The starting design is a 124-residue nanobody (VHH) directed at a metal-sensing transcriptional regulator from Thermotogaceae, or possibly one domain of it.

Target sequence: MGIEEIFKALACRWRVEILKEIAQKDLCMCELEAMKHLDPSTLSRHISVLKKAGLVDVIREGKRKRLILKDPRILELIELAERIAEGRE

Starting design: EVQLVESGGGVVQPGGSLRLSCAASGFTFKDGMMEWVRQAPGKGPEWVSSISSRGSYTLYADSVKGRFTISRDNSKNTLYLQMNSLRPEDTALYYCARGQTYYGYSGRVYFDYSSQGTLVTVSS

Modelled complex:
């Protein structure tokens, strides 16, 4: 898995928002669908891209499919990119 | 020389609150992720919380979500942990750490004690 998979995963505003939401609280697939008004197939495609990049995993907890960050350092990368985009230190 | 000095621990009843501080020196505090790690008597280290270098993103262990709040003041080189609704199982020696202490995304925790920590005792 190369660095390009990470950047491809981040090249979508929805996937960046998904990563931030997962970091803020425990979310299952159904909760994220409701919050973002996304149909299940669209959300599943985004999650698949994030999983392929090694950024998220899906854990089954009974009937729930909980989303977790595999490496929280992705949040540092996002934060740095935001600082660059906004011209902030 | 890198130094991390924790303070603010003490004895508190269940349901109480404490605020821990970590004074940092000897490195560029604002450029690194910071973390809190705790160790209960007779147990291994447990990752508690992490915060990104500018404070935009925070993460919490499931056991403390909703009760603890990590924060940082980069102008004062200080890391904080606000602990509310404390429980007896929160009793531990609390350490701050630079984000180089890899806590193992897949459940692995790696911590090399570089400071003395601050003791939190929650007892009825």
């Amino acid at each position: 898995m190369g660095i390009e998979e990470i950047f491809k995963a981040l090249a979508c505003r929805w996937r960046v928002e998904i990563l931030k939401e997962i970091a803020q609280k425990d979310l299952c697939m159904c909760e994220l669908e409701a919050m973002k008004h996304l149909d299940p197939s669209t959300l599943s495609r985004h999650i698949s891209v994030l999983k392929k990049a090694g950024l998220v995993d899906v854990i089954r907890e009974g009937k729930r499919k909980r989303l977790i960050l595999k490496d929280p350092r992705i949040l540092e990368l996002i934060e740095l990119a935001e600082r660059i985009a906004e011209g902030r230190e | 020389e890198v130094q991390l000095v924790e303070s603010g621990g003490g004895v508190v009843q269940p349901g109480g609150s404490l605020r821990l501080s970590c004074a940092a020196s000897g490195f560029t505090f604002k450029d690194g992720m910071m973390e809190w790690v705790r160790q209960a008597p007779g147990k291994g280290p447990e990752w508690v919380s992490s915060i990104s270098s500018r404070g935009s993103y925070t993460l919490y262990a499931d056991s403390v979500k909703g009760r603890f709040t990590i924060s940082r003041d980069n102008s004062k080189n200080t890391l904080y942990l606000q602990m509310n609704s404390l429980r007896p199982e929160d009793t531990a020696l609390y350490y701050c750490a630079r984000g180089q202490t890899y806590y193992g995304y897949s459940g692995r925790v790696y911590f090399d004690y570089s400071s003395q920590g601050t003791l939190v005792t929650v007892s009825s």

All structures and binding outcomes described here are computed, not measured. Residues are numbered sequentially along each chain, not by an antibody scheme.

The binder sits mainly against a target helix bearing Glu76, Glu79 and Glu82. Its loop from Ser52 to Ser56 surrounds target Glu79 with hydrogen bonds, while its Tyr57 and Leu59 cover a nonpolar patch around target Leu75. Farther out, binder Asp62 forms a salt bridge with target Arg66. Each mutant is built on the best design so far, the incumbent, and compared with it.

## Mutant 1: Arg54

Proline goes in place of Arg54, which lies against target Glu79 and Arg83 and hydrogen-bonds to Glu79 through its backbone. The mutant ranks far lower and has no reliable pose. Proline lacks an amide hydrogen and restricts the backbone, so it probably disrupts the loop's hold on the glutamate.

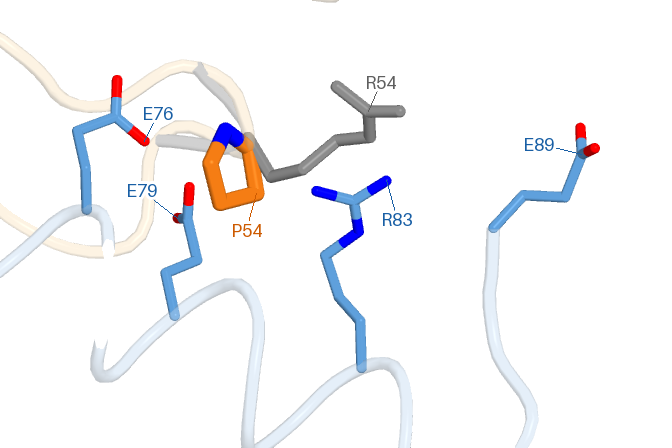
Proline (orange) in place of Arg54 (gray), overlaid on the earlier pose, with target Glu76, Glu79, Arg83 and Glu89 in blue. In every panel, a dashed line is a polar contact in that particular model; the discussion ignores those that don't recur across predictions.

## Mutant 2: Gln100

This mutant has valine in place of Gln100, which makes no consistent target contact. Predicted binding is improved, and the mutant becomes the incumbent. Val100 rests on target Pro72 and Arg73, suggesting that a compact nonpolar group suits this surface. Binder Tyr102 takes over from Tyr103 against target Pro72, Tyr105 reaches target Ile59, and Met33 loses its backbone hydrogen bond to target Glu76.

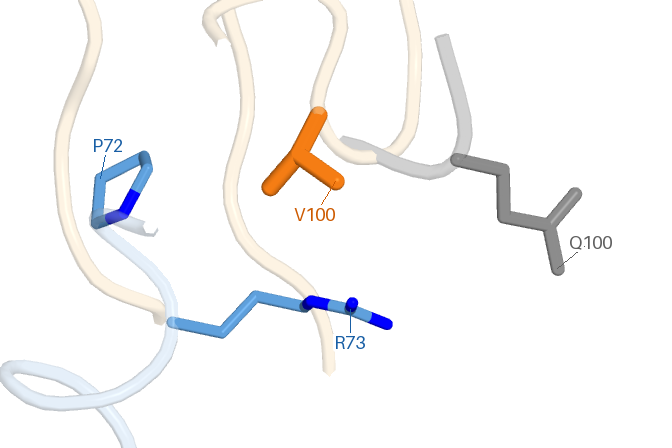
Valine in place of Gln100 beside target Pro72 and Arg73, with the old binder overlaid on the new pose.

## Mutant 3: Leu59 and Tyr105

Asparagine stands in place of Leu59, which contacts target Pro72 and Leu75, and phenylalanine in place of Tyr105, which contacts target Ile59 and Ile68. The pair comes out far behind in the prediction, without a dependable pose. A polar amide on the nonpolar patch is a plausible cause, but the two effects cannot be separated.

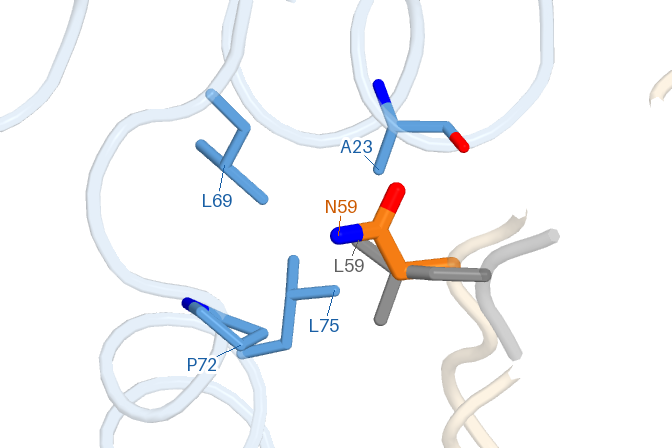
Asparagine in place of Leu59, with target Ala23, Leu69, Pro72 and Leu75.

## Mutant 4: Asp31

Tyrosine is put in place of Asp31, which only grazes target Glu76. The substitution is predicted to be strongly deleterious, and the binder's placement becomes uncertain. So slight an original contact does not explain the loss.

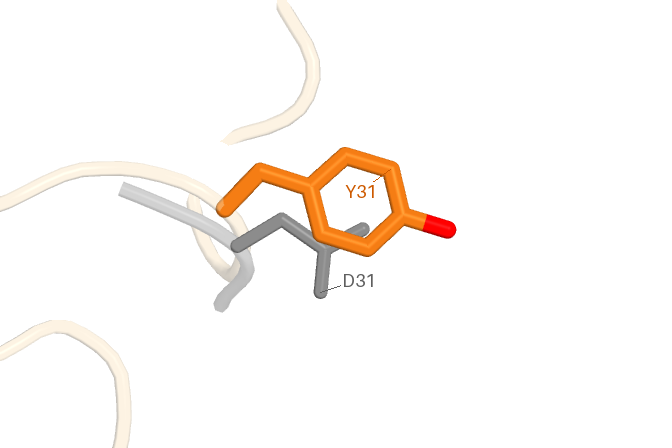
Tyrosine in place of Asp31, with no target residue near enough to draw.

## Mutant 5: Tyr57 and Gly104

Tryptophan appears in place of both Tyr57 and Gly104. The tyrosine touches target Lys20, Leu75, Ile78 and Glu79 and hydrogen-bonds to Glu82, whereas the glycine has no stable contact. The mutant ranks lower. Trp57 retains only target Leu75, packing there and bonding to its backbone, and Trp104 merely brushes target Ile68 and Leu69. Binder Ser53 also loses a backbone bond to target Glu79, and Val100 leaves target Arg73. The lost contacts probably matter, although neither tryptophan is tested alone.

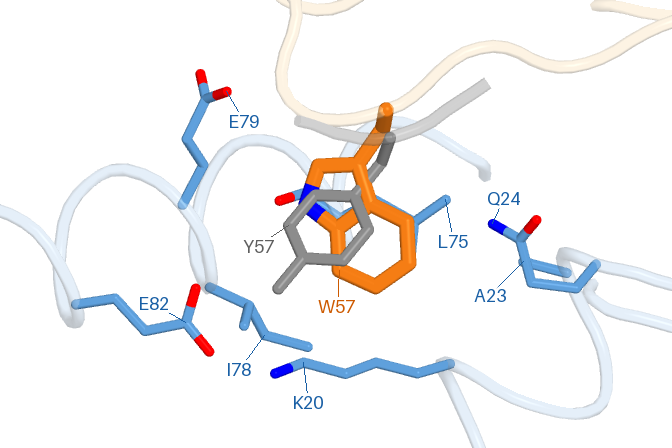
Tryptophan in place of Tyr57, among target residues including Lys20, Leu75, Ile78 and Glu82.

## Mutant 6: Ser53

Here phenylalanine is in place of Ser53, whose side chain and backbone both hydrogen-bond to target Glu76 and Glu79. Predicted binding is sharply reduced, and no trustworthy pose emerges. The ring cannot replace the hydroxyl's bonds and is probably too large for the site.

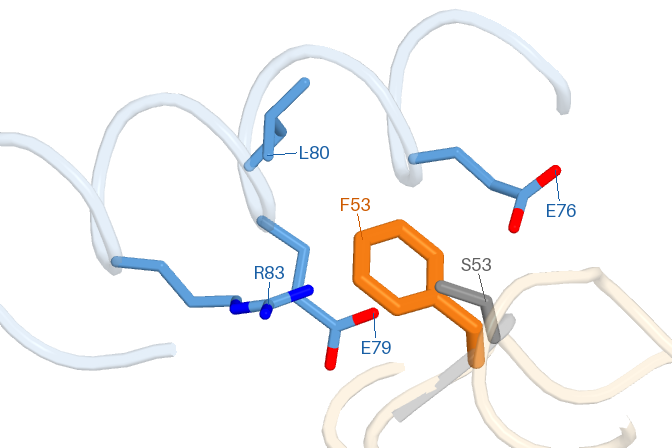
Phenylalanine in place of Ser53, with target Glu76, Glu79, Leu80 and Arg83.

## Mutant 7: Leu59

Lysine goes in place of Leu59, the residue covering target Pro72 and Leu75. This mutant ranks far lower and cannot be placed with confidence. The likely cost is putting a charge, which favors water, on a nonpolar surface.

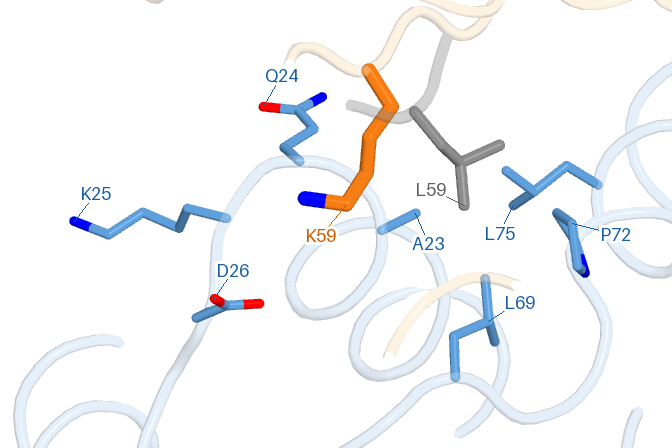
Lysine in place of Leu59, near target residues including Ala23, Leu69, Pro72 and Leu75.

## Mutant 8: Ser53 and Arg54

Arginine in place of Ser53 is combined with glutamine in place of Arg54. The serine bonds to target Glu76 and Glu79, and the original arginine lies along target Glu79 and Arg83. The combination is predicted to be highly deleterious, leaving no convincing pose. Although arginine at 53 complements the glutamates in charge, its bulk may outweigh that advantage; the glutamine's share is not isolated.

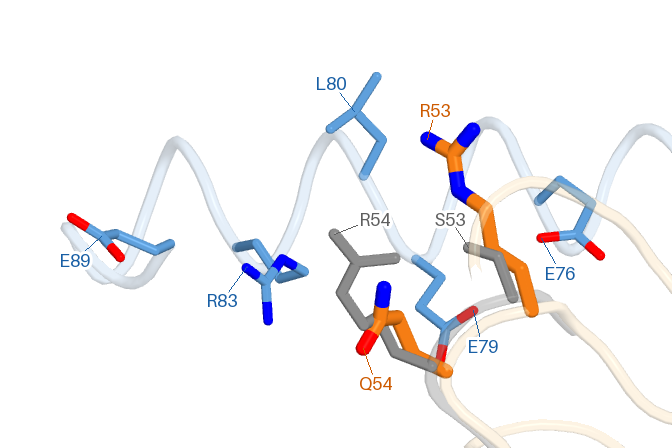
Arginine in place of Ser53 and glutamine in place of Arg54, near target Glu76, Glu79 and Arg83.

## Mutant 9: Ser53 and Tyr105

This mutant carries threonine in place of Ser53, the partner of target Glu76 and Glu79, and phenylalanine in place of Tyr105, which rests on target Ile59 and Ile68. It comes out far behind in the prediction, with its pose unresolved. Both changes are conservative, yet the added methyl group, the missing tyrosine hydroxyl or both appear costly.

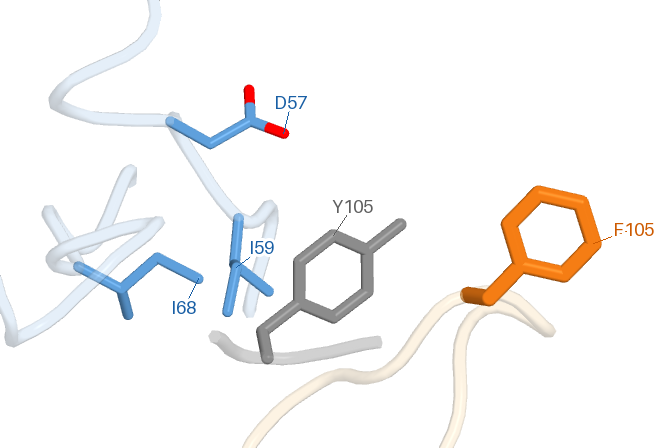
Phenylalanine in place of Tyr105, overlaid on the earlier pose, with target Asp57, Ile59 and Ile68.

## Mutant 10: Met33 and Ser53

Tryptophan is in place of Met33, which touches target Pro72, Arg73 and Glu76, and tyrosine in place of the glutamate-bonding Ser53. Predicted binding is greatly reduced, and the complex has no reliable arrangement. Two large rings may crowd the target helix.

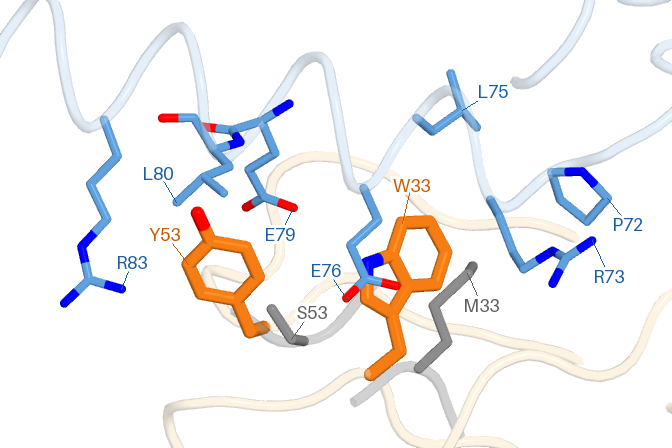
Tryptophan in place of Met33 and tyrosine in place of Ser53, near target Pro72, Arg73, Glu76 and Glu79.

## Mutant 11: Met33 and Ser53

Tryptophan in place of Met33 now accompanies arginine in place of Ser53, altering the same two contacts with target Glu76 and its neighbors. The mutant ranks far lower, again without a credible pose. Crowding remains a reasonable inference, though either substitution could be responsible.

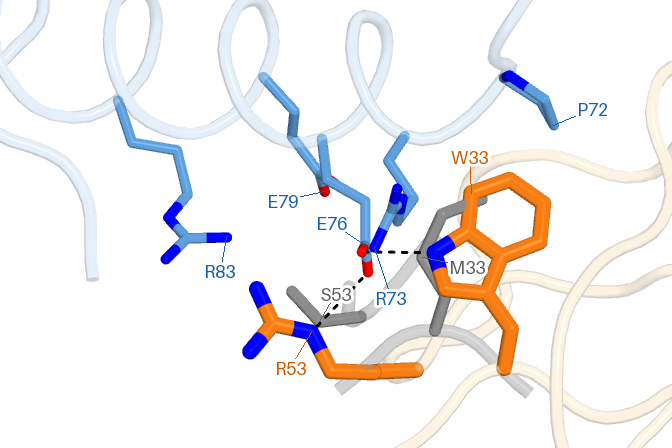
Tryptophan in place of Met33 and arginine in place of Ser53, near target Pro72, Arg73, Glu76 and Glu79.

## Mutant 12: Tyr57

Isoleucine stands in place of Tyr57, which spans target Lys20, Leu75, Ile78 and Glu79 and bonds to Glu82. The change is predicted to be severely deleterious, and no firm pose results. Taken with the tryptophan mutant, this suggests that nonpolar bulk cannot stand in for tyrosine's shape and hydroxyl.

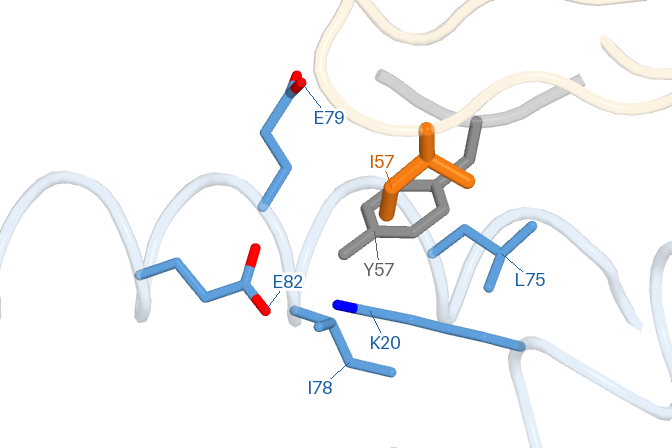
Isoleucine in place of Tyr57, with target Lys20, Leu75, Ile78, Glu79 and Glu82.

## Mutant 13: Arg54 and Leu59

Glutamine goes in place of Arg54, which contacts target Glu79 and the like-charged Arg83, and isoleucine in place of Leu59, which contacts target Pro72 and Leu75. Predicted binding is essentially unchanged, so the incumbent stays. Gln54 keeps the backbone bond and packing without the charge repulsion. The isoleucine shifts to target Ala23 and Leu69, and binder Tyr105 gains a hydrogen bond to target Arg66. Preserving the backbone at 54 and nonpolar character at 59 seems sufficient, though opposing effects could cancel.

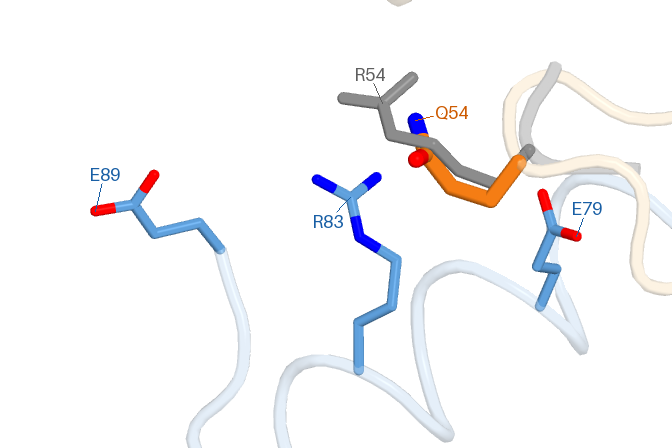
Glutamine in place of Arg54, with target Glu79, Arg83 and Glu89.

## Mutant 14: Ser53

Asparagine is put in place of Ser53, which bonds to target Glu76 and Glu79. The prediction puts this mutant far behind, with no dependable placement. Asparagine can donate hydrogen bonds, so the site probably depends on serine's size and geometry as well as its polarity.

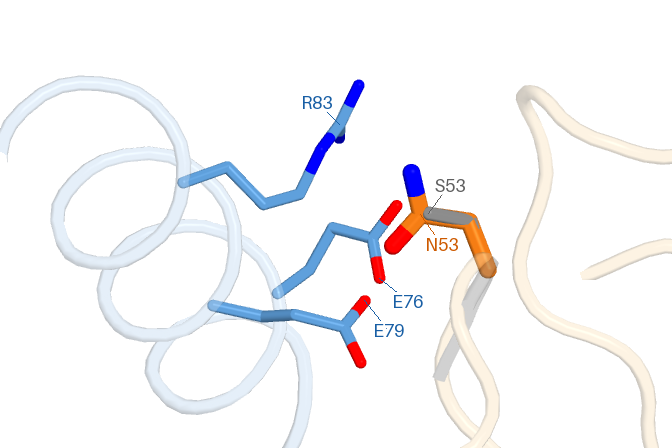
Asparagine in place of Ser53, overlaid on the earlier pose, with target Glu76, Glu79 and Arg83.

## Mutant 15: Ser52 and Gly104

Threonine is in place of Ser52, which hydrogen-bonds to target Glu79, and isoleucine in place of Gly104, which lacks a persistent contact. The mutant ranks higher and becomes the incumbent. Thr52 keeps the bond and adds packing against target Leu75, while Ile104 skims target Leu69 and Lys70. Binder Arg54 gains a bond to the backbone of target Glu89, and Tyr103 replaces Tyr102 against target Pro72. Extra nonpolar contact may explain the gain, but neither substitution can be credited alone.

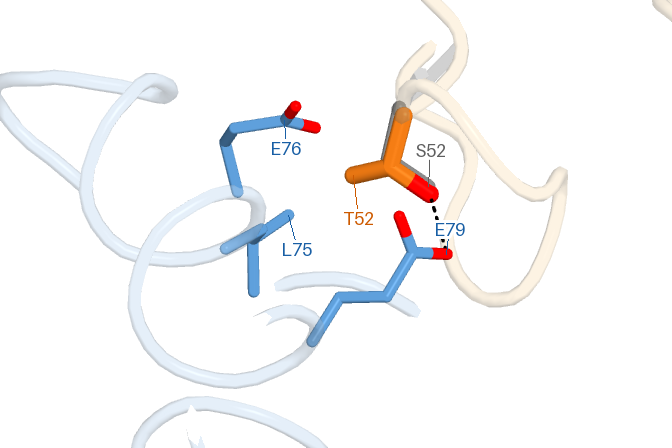
Threonine in place of Ser52, with target Leu75, Glu76 and Glu79.

## Mutant 16: Val109

Leucine goes in place of Val109, which has no regular contact with the target. The substitution is predicted to be beneficial and is retained. Leu109 has no such contact either, so the interface contacts leave the gain unexplained.

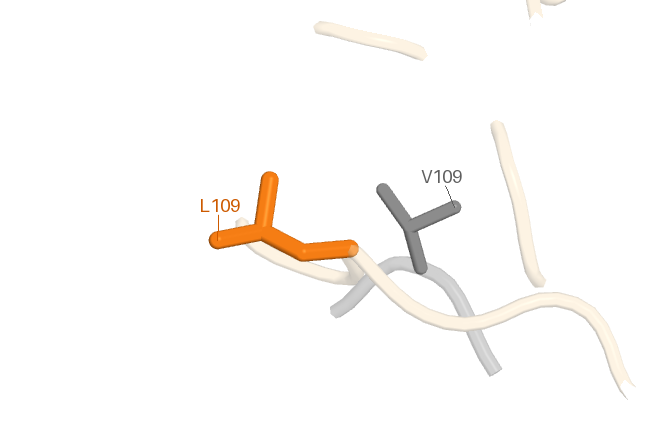
Leucine in place of Val109, with no target residue close enough to show.

## The resulting design

The best design overall carries Thr52, Val100, Ile104 and Leu109. It ranks far higher than the start, and its interface is predicted with moderate confidence.

Final sequence: EVQLVESGGGVVQPGGSLRLSCAASGFTFKDGMMEWVRQAPGKGPEWVSSITSRGSYTLYADSVKGRFTISRDNSKNTLYLQMNSLRPEDTALYYCARGVTYYIYSGRLYFDYSSQGTLVTVSS

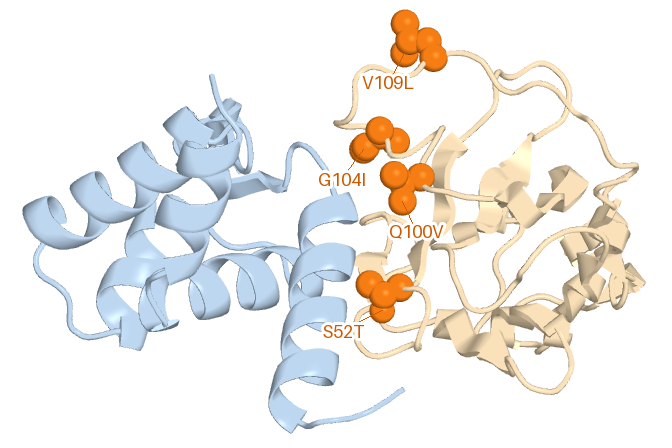
The final complex, with the target pale blue, the binder pale orange and side chains that differ from the start as orange spheres.

## What the target wants from a binder

The predictions favor a binder loop at 52 to 56 that offers backbone hydrogen bonds and small hydroxyl groups to target Glu76 and Glu79. Serine is preferred at 53, threonine fits at 52, and arginine or glutamine can serve at 54. They also favor tyrosine at 57, reaching from target Leu75 to Glu82, and an aliphatic residue at 59. Binder Met33 and Val100 cover target Pro72 and Arg73, and Tyr103 and Tyr105 extend the interface onto the target's strands. Ile104 and Leu109 belong to the favored design despite little or no target contact.

The predictions argue against proline at 54, larger residues at 53, isoleucine at 57, lysine at 59 and tyrosine at 31. Tryptophan at 33, 57 or 104, asparagine at 59 and phenylalanine at 105 also warrant caution, although each appears only in double mutants.